A lone tryptophan, flanked by the leucines and phenylalanines of a neighbouring helix, marks this site on a reverse transcriptase domain-containing protein from Austropuccinia psidii MF-1.

The target sequence is: MNQLLNVFNGSSIFSNIDLHGAYNLLRIKEGDEHLTCFRTKYGSFEYLIMPFGLTNAPASFHNLVNDIFQDLLDVYVVVYLDDIMVFSKSEEEHVTHVSTVLSRLRSNNLFAKASKCLFHVSSVEYLGYVVSSEGLKMDEENVQQILNWPPQRNLKALQLFLGFTNFYHCFIKNCSKKISSLTSFHKKDSCFPLNEEALSQFYQLKEAFTTAPILLYPPL

The starting design is a helical minibinder of 89 residues: GERGPRLNREEVLEFLADAVAEGNRIIAEIQRGEVRTKEAARRLRRQFRRIIQRLVGIEEDYADDPQVVAVVRLPAGFLQIVLVLLRQQ

Predicted structure:
């Protein structure tokens, strides 16, 4: 978490460039001309043209994008899946930063569909967080999913919930105290459903996520 | 012909709990600088790519069960973050 805060500290303007269309250009001509059809769980598409060959499957594509921007990573670029986020301290810098990113994409025959991009925004989603000049906060969709999480009915459901909340513990003041009964219940040979104390802590924890403050950047 | 869900509800929870626990262990290892070879990072990336693919398959298999879908969607972002961190190693 502190690594993310330090990366974005001082930034005030953001852009997100979606490379999903560029990924669709990884198509193979049958023949040696073989057509390769990929069906991913996030969508269906056919590889009809392969600018990098079959060895440039999705993992190779991600490595290529990181190599293209290696000197810019954590300076004013971060990469997540098929998305490139550009972050800058001022609008003047941001124009230069975005122009550099777009120029490198073009030079490497990677394209973005402008309608799927966000340019010059004050906040942007990254890795399940909303990033802004103030700091990081939980993504609204994740907050809603936490609110809709049912009370745990078995040990594995409790382990999942505690593991998930451990990742987000930095948003919750006194998190260890607020989950103490849940943690104790997890460690004991537990009978489900949750006892009254553990159930109360479960709902209090969910409420804490809905009122969680923005994680402020440290002073520069 | 006789296709059913790959995993039942209990098996889905077990898969998710184990995946999230493994993800938390890997994040700690990365933060301590313990993922030291490119081969180790590639193996873990492949493992987590499979986990993500199975997670999407589970969501499709249980599209008509809102409780399962809700439970599956919550850790998806977390697991994607682990994969991104592994790709940066």
């Amino acid at each position: 978490m502190n690594q993310l805060l330090n990366v974005f500290n001082g930034s005030s303007i953001f852009s997100n460039i979606d490379l999903h269309g560029a990924y669709n250009l990884l198509r193979i001509k049958e023949g040696d001309e073989h057509l390769t059809c990929f069906r991913t769980k996030y969508g269906s598409f056919e590889y009809l043209i392969m600018p990098f060959g079959l060895t440039n499957a999705p993992a190779s594509f991600h490595n290529l994008v990181n190599d293209i921007f290696q000197d810019l990573l954590d300076v004013y670029v971060v990469v997540y899946l098929d998305d490139i986020m550009v972050f800058s301290k001022s609008e003047e810098e941001h124009v230069t930063h975005v122009s550099t990113v777009l120029s490198r994409l073009r030079s490497n025959n990677l394209f973005a569909k402008a309608s799927k991009c966000l340019f010059h925004v004050s906040s942007v989603e990254y890795l399940g967080y909303v990033v802004s000049s103030e700091g990081l906060k939980m993504d609204e969709e994740n907050v809603q999913q936490i609110l809709n999480w049912p009370p745990q009915r078995n040990l594995k459901a409790l382990q999942l919930f505690l593991g998930f909340t451990n990742f987000y513990h930095c948003f919750i003041k006194n998190c260890s105290k607020k989950i103490s009964s849940l943690t104790s219940f997890h460690k004991k040979d537990s009978c489900f459903p949750l006892n009254e104390e553990a159930l109360s802590q479960f709902y209090q924890l969910k409420e804490a996520f809905t009122t969680a403050p923005i994680l402020l950047y440290p002073p520069l | 012909g006789e296709r059913g869900p790959r995993l039942n509800r209990e098996e889905v929870l077990e898969f998710l709990a184990d995946a999230v626990a493994e993800g938390n262990r890997i994040i700690a290892e990365i933060q301590r600088g313990e993922v030291r070879t490119k081969e180790a990072a590639r193996r873990l990336r492949r493992q987590f790519r499979r986990i993500i693919q199975r997670l999407v398959g589970i969501e499709e298999d249980y599209a008509d069960d809102p409780q399962v879908v809700a439970v599956v969607r919550l850790p998806a972002g977390f697991l994607q973050i682990v994969l991104v961190l592994l790709r940066q190693q």

Every structure described here, and every gain, loss or neutral effect, is computed rather than measured. Each candidate makes one change to the best design so far, called the template, and is compared with it.

The first candidate, I81P in the binder's third helix, is predicted to bind about as well as the starting design. The isoleucine rests against target L127 and F167, whereas the proline meets target L4 in a shifted pose. Binder L13, L16 and V20 lose contacts around target A157 and L160, while the third helix finds new ones at target Q145, Y80 and the backbone of V79. Gains and losses may cancel, and the template keeps I81.

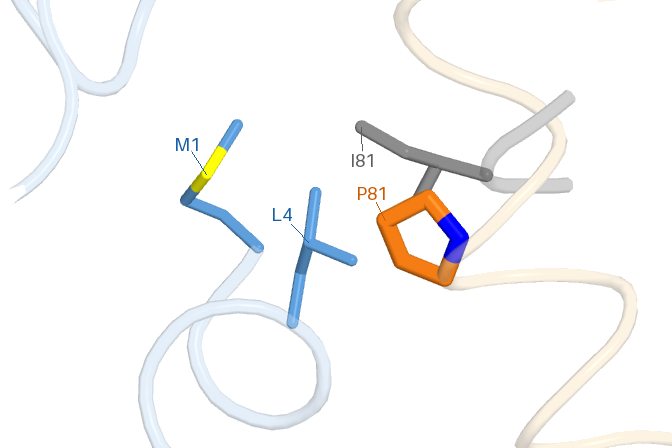
I81P beside target M1 and L4, with the old side chain in gray, the new one in orange and target residues in blue. Dashes in these pictures mark polar contacts in a single prediction; only those that persist from model to model count as bonds in the text.

R87A, near the end of the same helix, is expected to reduce affinity. The arginine has no steady partner on the target, yet the alanine candidate cannot be placed with confidence. The contacts do not explain the loss, and the change is dropped.

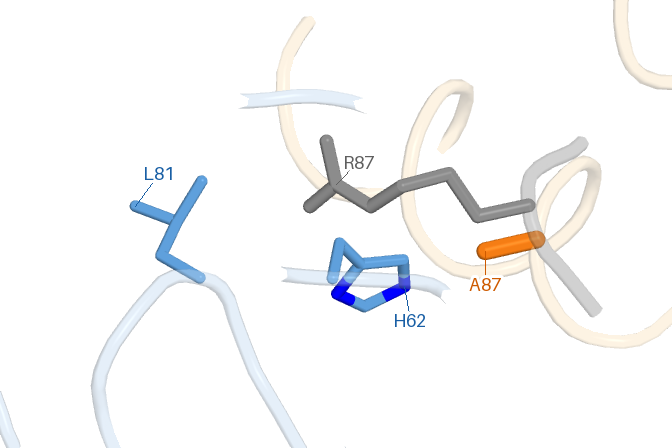
R87A, shown with target H62 and L81.

With E10R in the first helix, the design is predicted to bind worse. The glutamate only grazes target N154, and no reliable pose emerges with arginine. Reversing the charge near target K156 may be unfavorable, so far as such a faint contact allows a guess. The template retains E10.

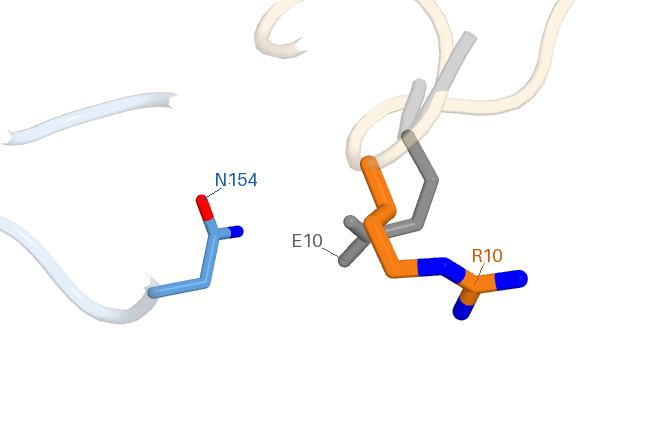
E10R, shown with target N154.

The third-helix change L74T is expected to lower affinity. The leucine lies against target I146, W149 and F164, a hydrophobic cluster that includes the tryptophan. Threonine is shorter and carries a hydroxyl, so it probably covers this surface poorly. Its binding mode is uncertain, and leucine stays.

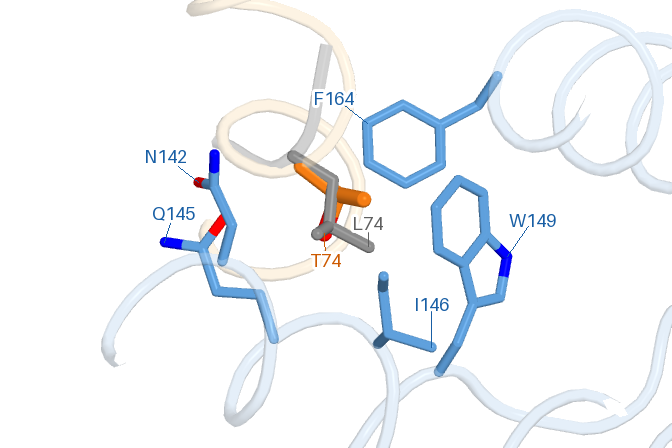
L74T among target N142, Q145, I146, W149 and F164.

One turn along, F78K is also predicted to bind worse. The phenylalanine meets target F167, while the lysine candidate has no well-defined pose. A likely cause is the cost of drawing a charged group out of water against an aromatic surface. The template is unchanged.

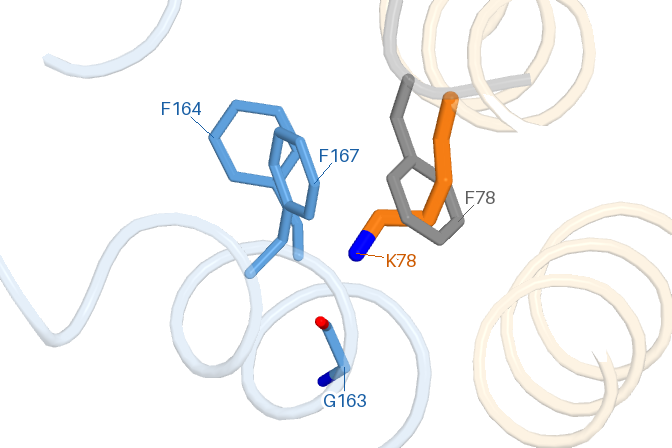
F78K, shown with target G163, F164 and F167.

Reduced affinity is expected for D18Y in the first helix. The aspartate forms a salt bridge with target K156, which a neutral tyrosine cannot reproduce, and the candidate's placement becomes doubtful. The charge pair may help to position this helix, and it is kept.

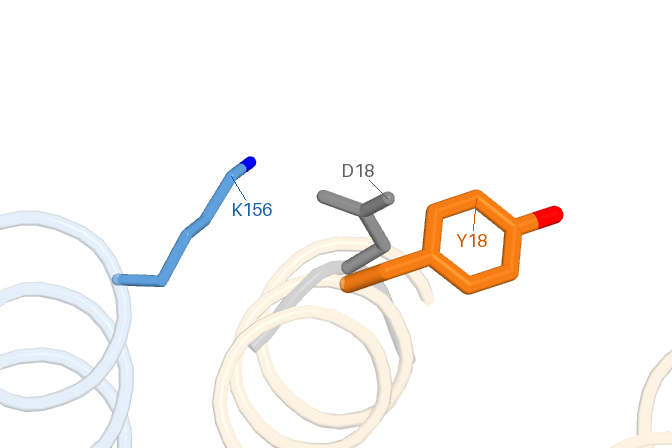
D18Y, shown with target K156.

F78A, in the third helix, is expected to enhance affinity greatly. Where phenylalanine touches target F167, alanine nestles against F164, F167 and Y168. Binder V20 and N24 also gain packing on target F167, and N24 on target N166, although binder I81 loses its contact with F167. A small nonpolar side chain apparently lets the helices settle closer, without the bulk of phenylalanine or the charge of lysine. This candidate becomes the template.

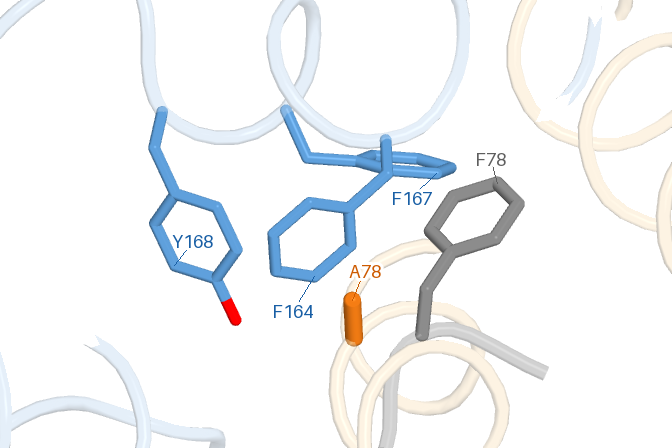
F78A, shown with target F164, F167 and Y168.

On this background, Q80M in the third helix is predicted to bind far worse. Glutamine lies against target Y80 and L127, whereas methionine contacts V78 and V79 as the binder shifts. The second helix gains contacts, including a salt bridge from binder R49 to target D74, but binder L13 leaves target A157 and L160, and binder A78 leaves target F164. The lost hydrophobic packing plausibly outweighs the gains, and glutamine is retained.

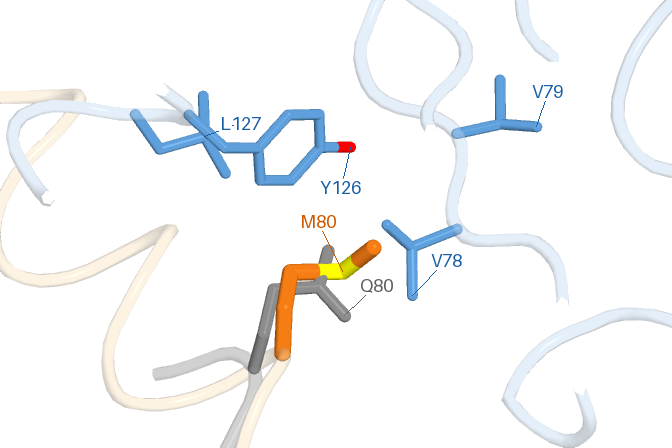
Q80M, shown with target V78, V79, Y126 and L127.

R49N, in the second helix, leaves predicted affinity about the same. Arginine only brushes target N63, and asparagine is similarly loose against H62 and N63. Neither seems to contribute much in this pose, so the template stands.

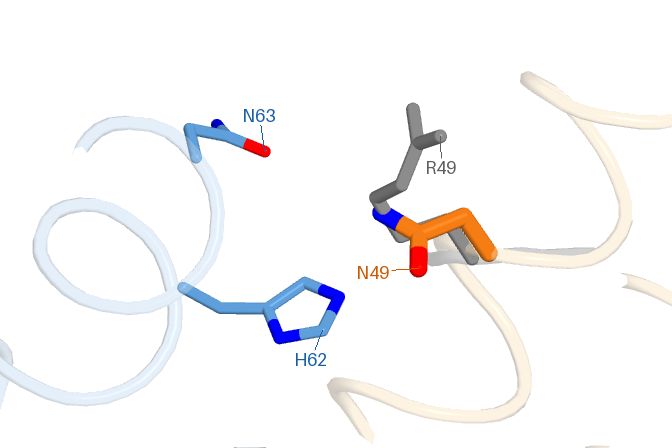
R49N, shown with target H62 and N63.

The first-helix change L16M is likewise expected to be neutral. Both side chains rest on target L160, suggesting that either flexible hydrophobic group can serve. Binder A78 loses its contact with target F164 at no evident cost. The change is not carried forward.

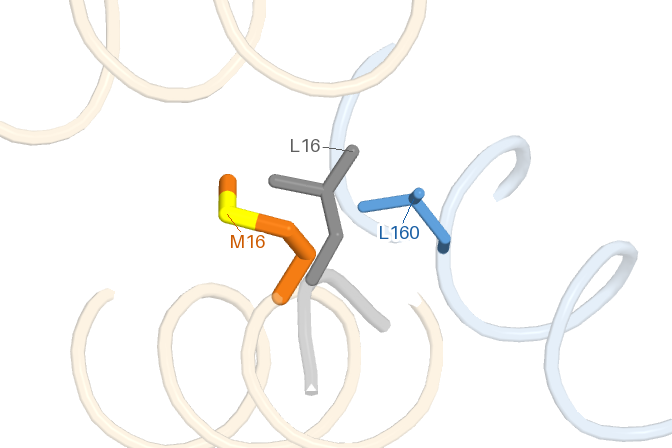
L16M, shown with target L160.

The candidate bearing P75T, within the third helix, is predicted to bind far better. Proline sits against target L160 and F164, while threonine scarcely reaches F164, so the local contacts do not account for the gain. The pose shifts, however: binder L13 and L16 gain packing on target W149, and binder E10 forms a hydrogen bond with target N154. In exchange, binder L16 and V20 leave target L160, and V20 also leaves target F167. Proline lacks the amide hydrogen that a regular helix uses, and replacing it may let the binder reseat around the tryptophan. The template now carries P75T and F78A.

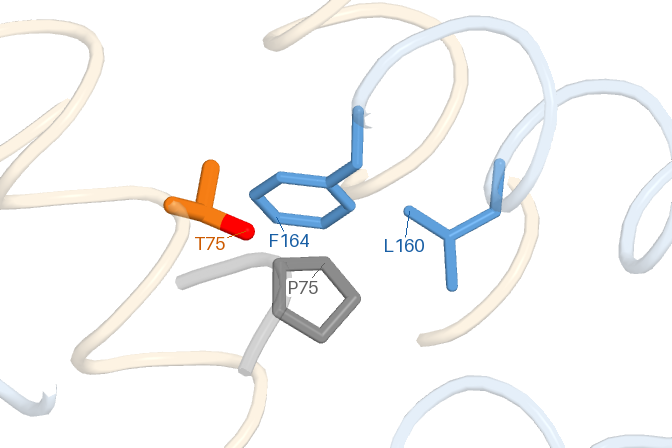
P75T, shown with target L160 and F164.

Little difference in affinity is expected from Q53G in the second helix. The glutamine's hydrogen bond to the backbone of target A59 disappears, and glycine makes no lasting contact. A new hydrogen bond from binder R87 to the backbone of target D71 may compensate. The template keeps Q53.

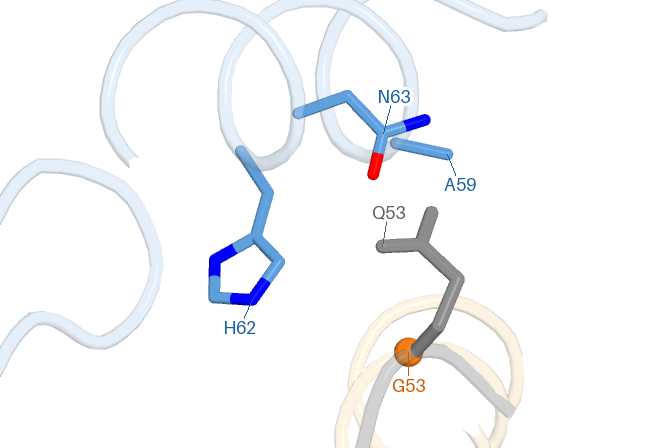
Q53G, shown with target A59, H62 and N63.

L83M, in the third helix, is predicted to bind much like the template. Methionine lies against target D74, which leucine hardly reaches, and binder R73 gains a salt bridge with target D83. A nonpolar side chain probably earns little beside a carboxylate, and the change is not adopted.

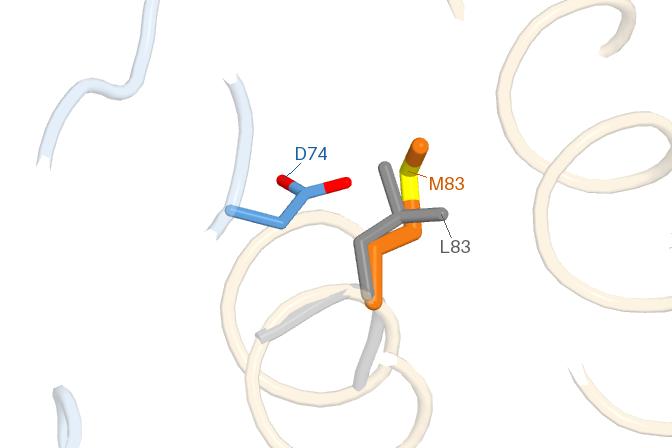
L83M, shown with target D74.

In the first helix, L13I is expected to leave affinity essentially unchanged. Isoleucine preserves the contacts with target W149, K156 and A157 but not L160. Target K156 switches its salt bridge from binder D18 to E14, and binder R73 pairs with target D83. Keeping both the tryptophan contact and an acidic partner for the lysine may explain the tolerance. Leucine remains in the template.

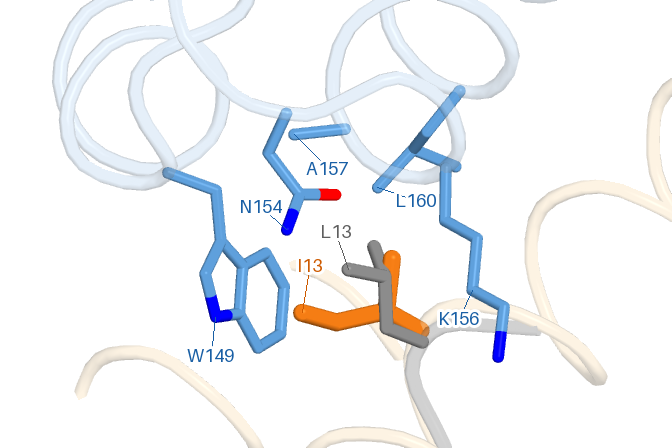
L13I among target W149, N154, K156, A157 and L160.

P66V, early in the third helix, is predicted to bind about equally well. Proline has no stable target contact, and valine just skims target Q145. The hydrogen bonds from binder E10 to target N154 and from binder Q53 to target A59 are lost, which suggests that neither is essential. Helices generally accept proline more readily near their start, perhaps leaving little to gain here. The template is retained.

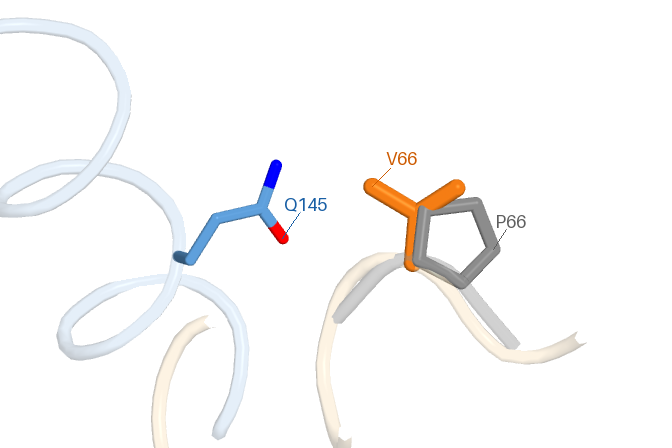
P66V, shown with target Q145.

The best design overall combines P75T and F78A and is predicted to bind far better than the start: GERGPRLNREEVLEFLADAVAEGNRIIAEIQRGEVRTKEAARRLRRQFRRIIQRLVGIEEDYADDPQVVAVVRLTAGALQIVLVLLRQQ

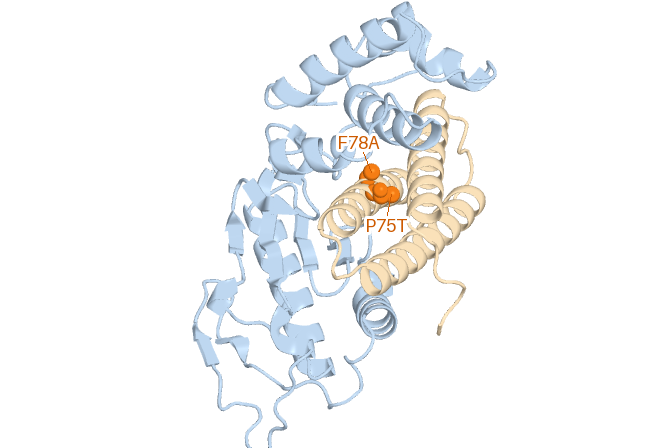
The final complex, with the target in pale blue, the binder in pale orange, and the side chains introduced by P75T and F78A as orange spheres.

Against this target, the predictions favor a nonpolar face built from the binder's first and third helices. Binder L13, L16 and V71 cover target W149, binder L74 lies against target I146 and F164, and binder A78 and I81 meet target F167. Of the residues compared, binder position 74 prefers leucine, 13 accepts leucine or isoleucine, 78 does best with a small alanine, and 75 does better with threonine than with proline.

Around this core, the predictions favor an acidic partner for target K156, glutamate at binder position 10 near target N154, and glutamine at binder position 80, which in the final model hydrogen-bonds to target Y126 and the backbone of V79. Binder positions 49, 53, 66 and 83 tolerate the changes tried. The changes to avoid in the binder, each judged on the template of its time, are threonine at 74, lysine or a return to phenylalanine at 78, methionine at 80, arginine at 10, tyrosine at 18 and, for reasons that remain unclear, alanine at 87.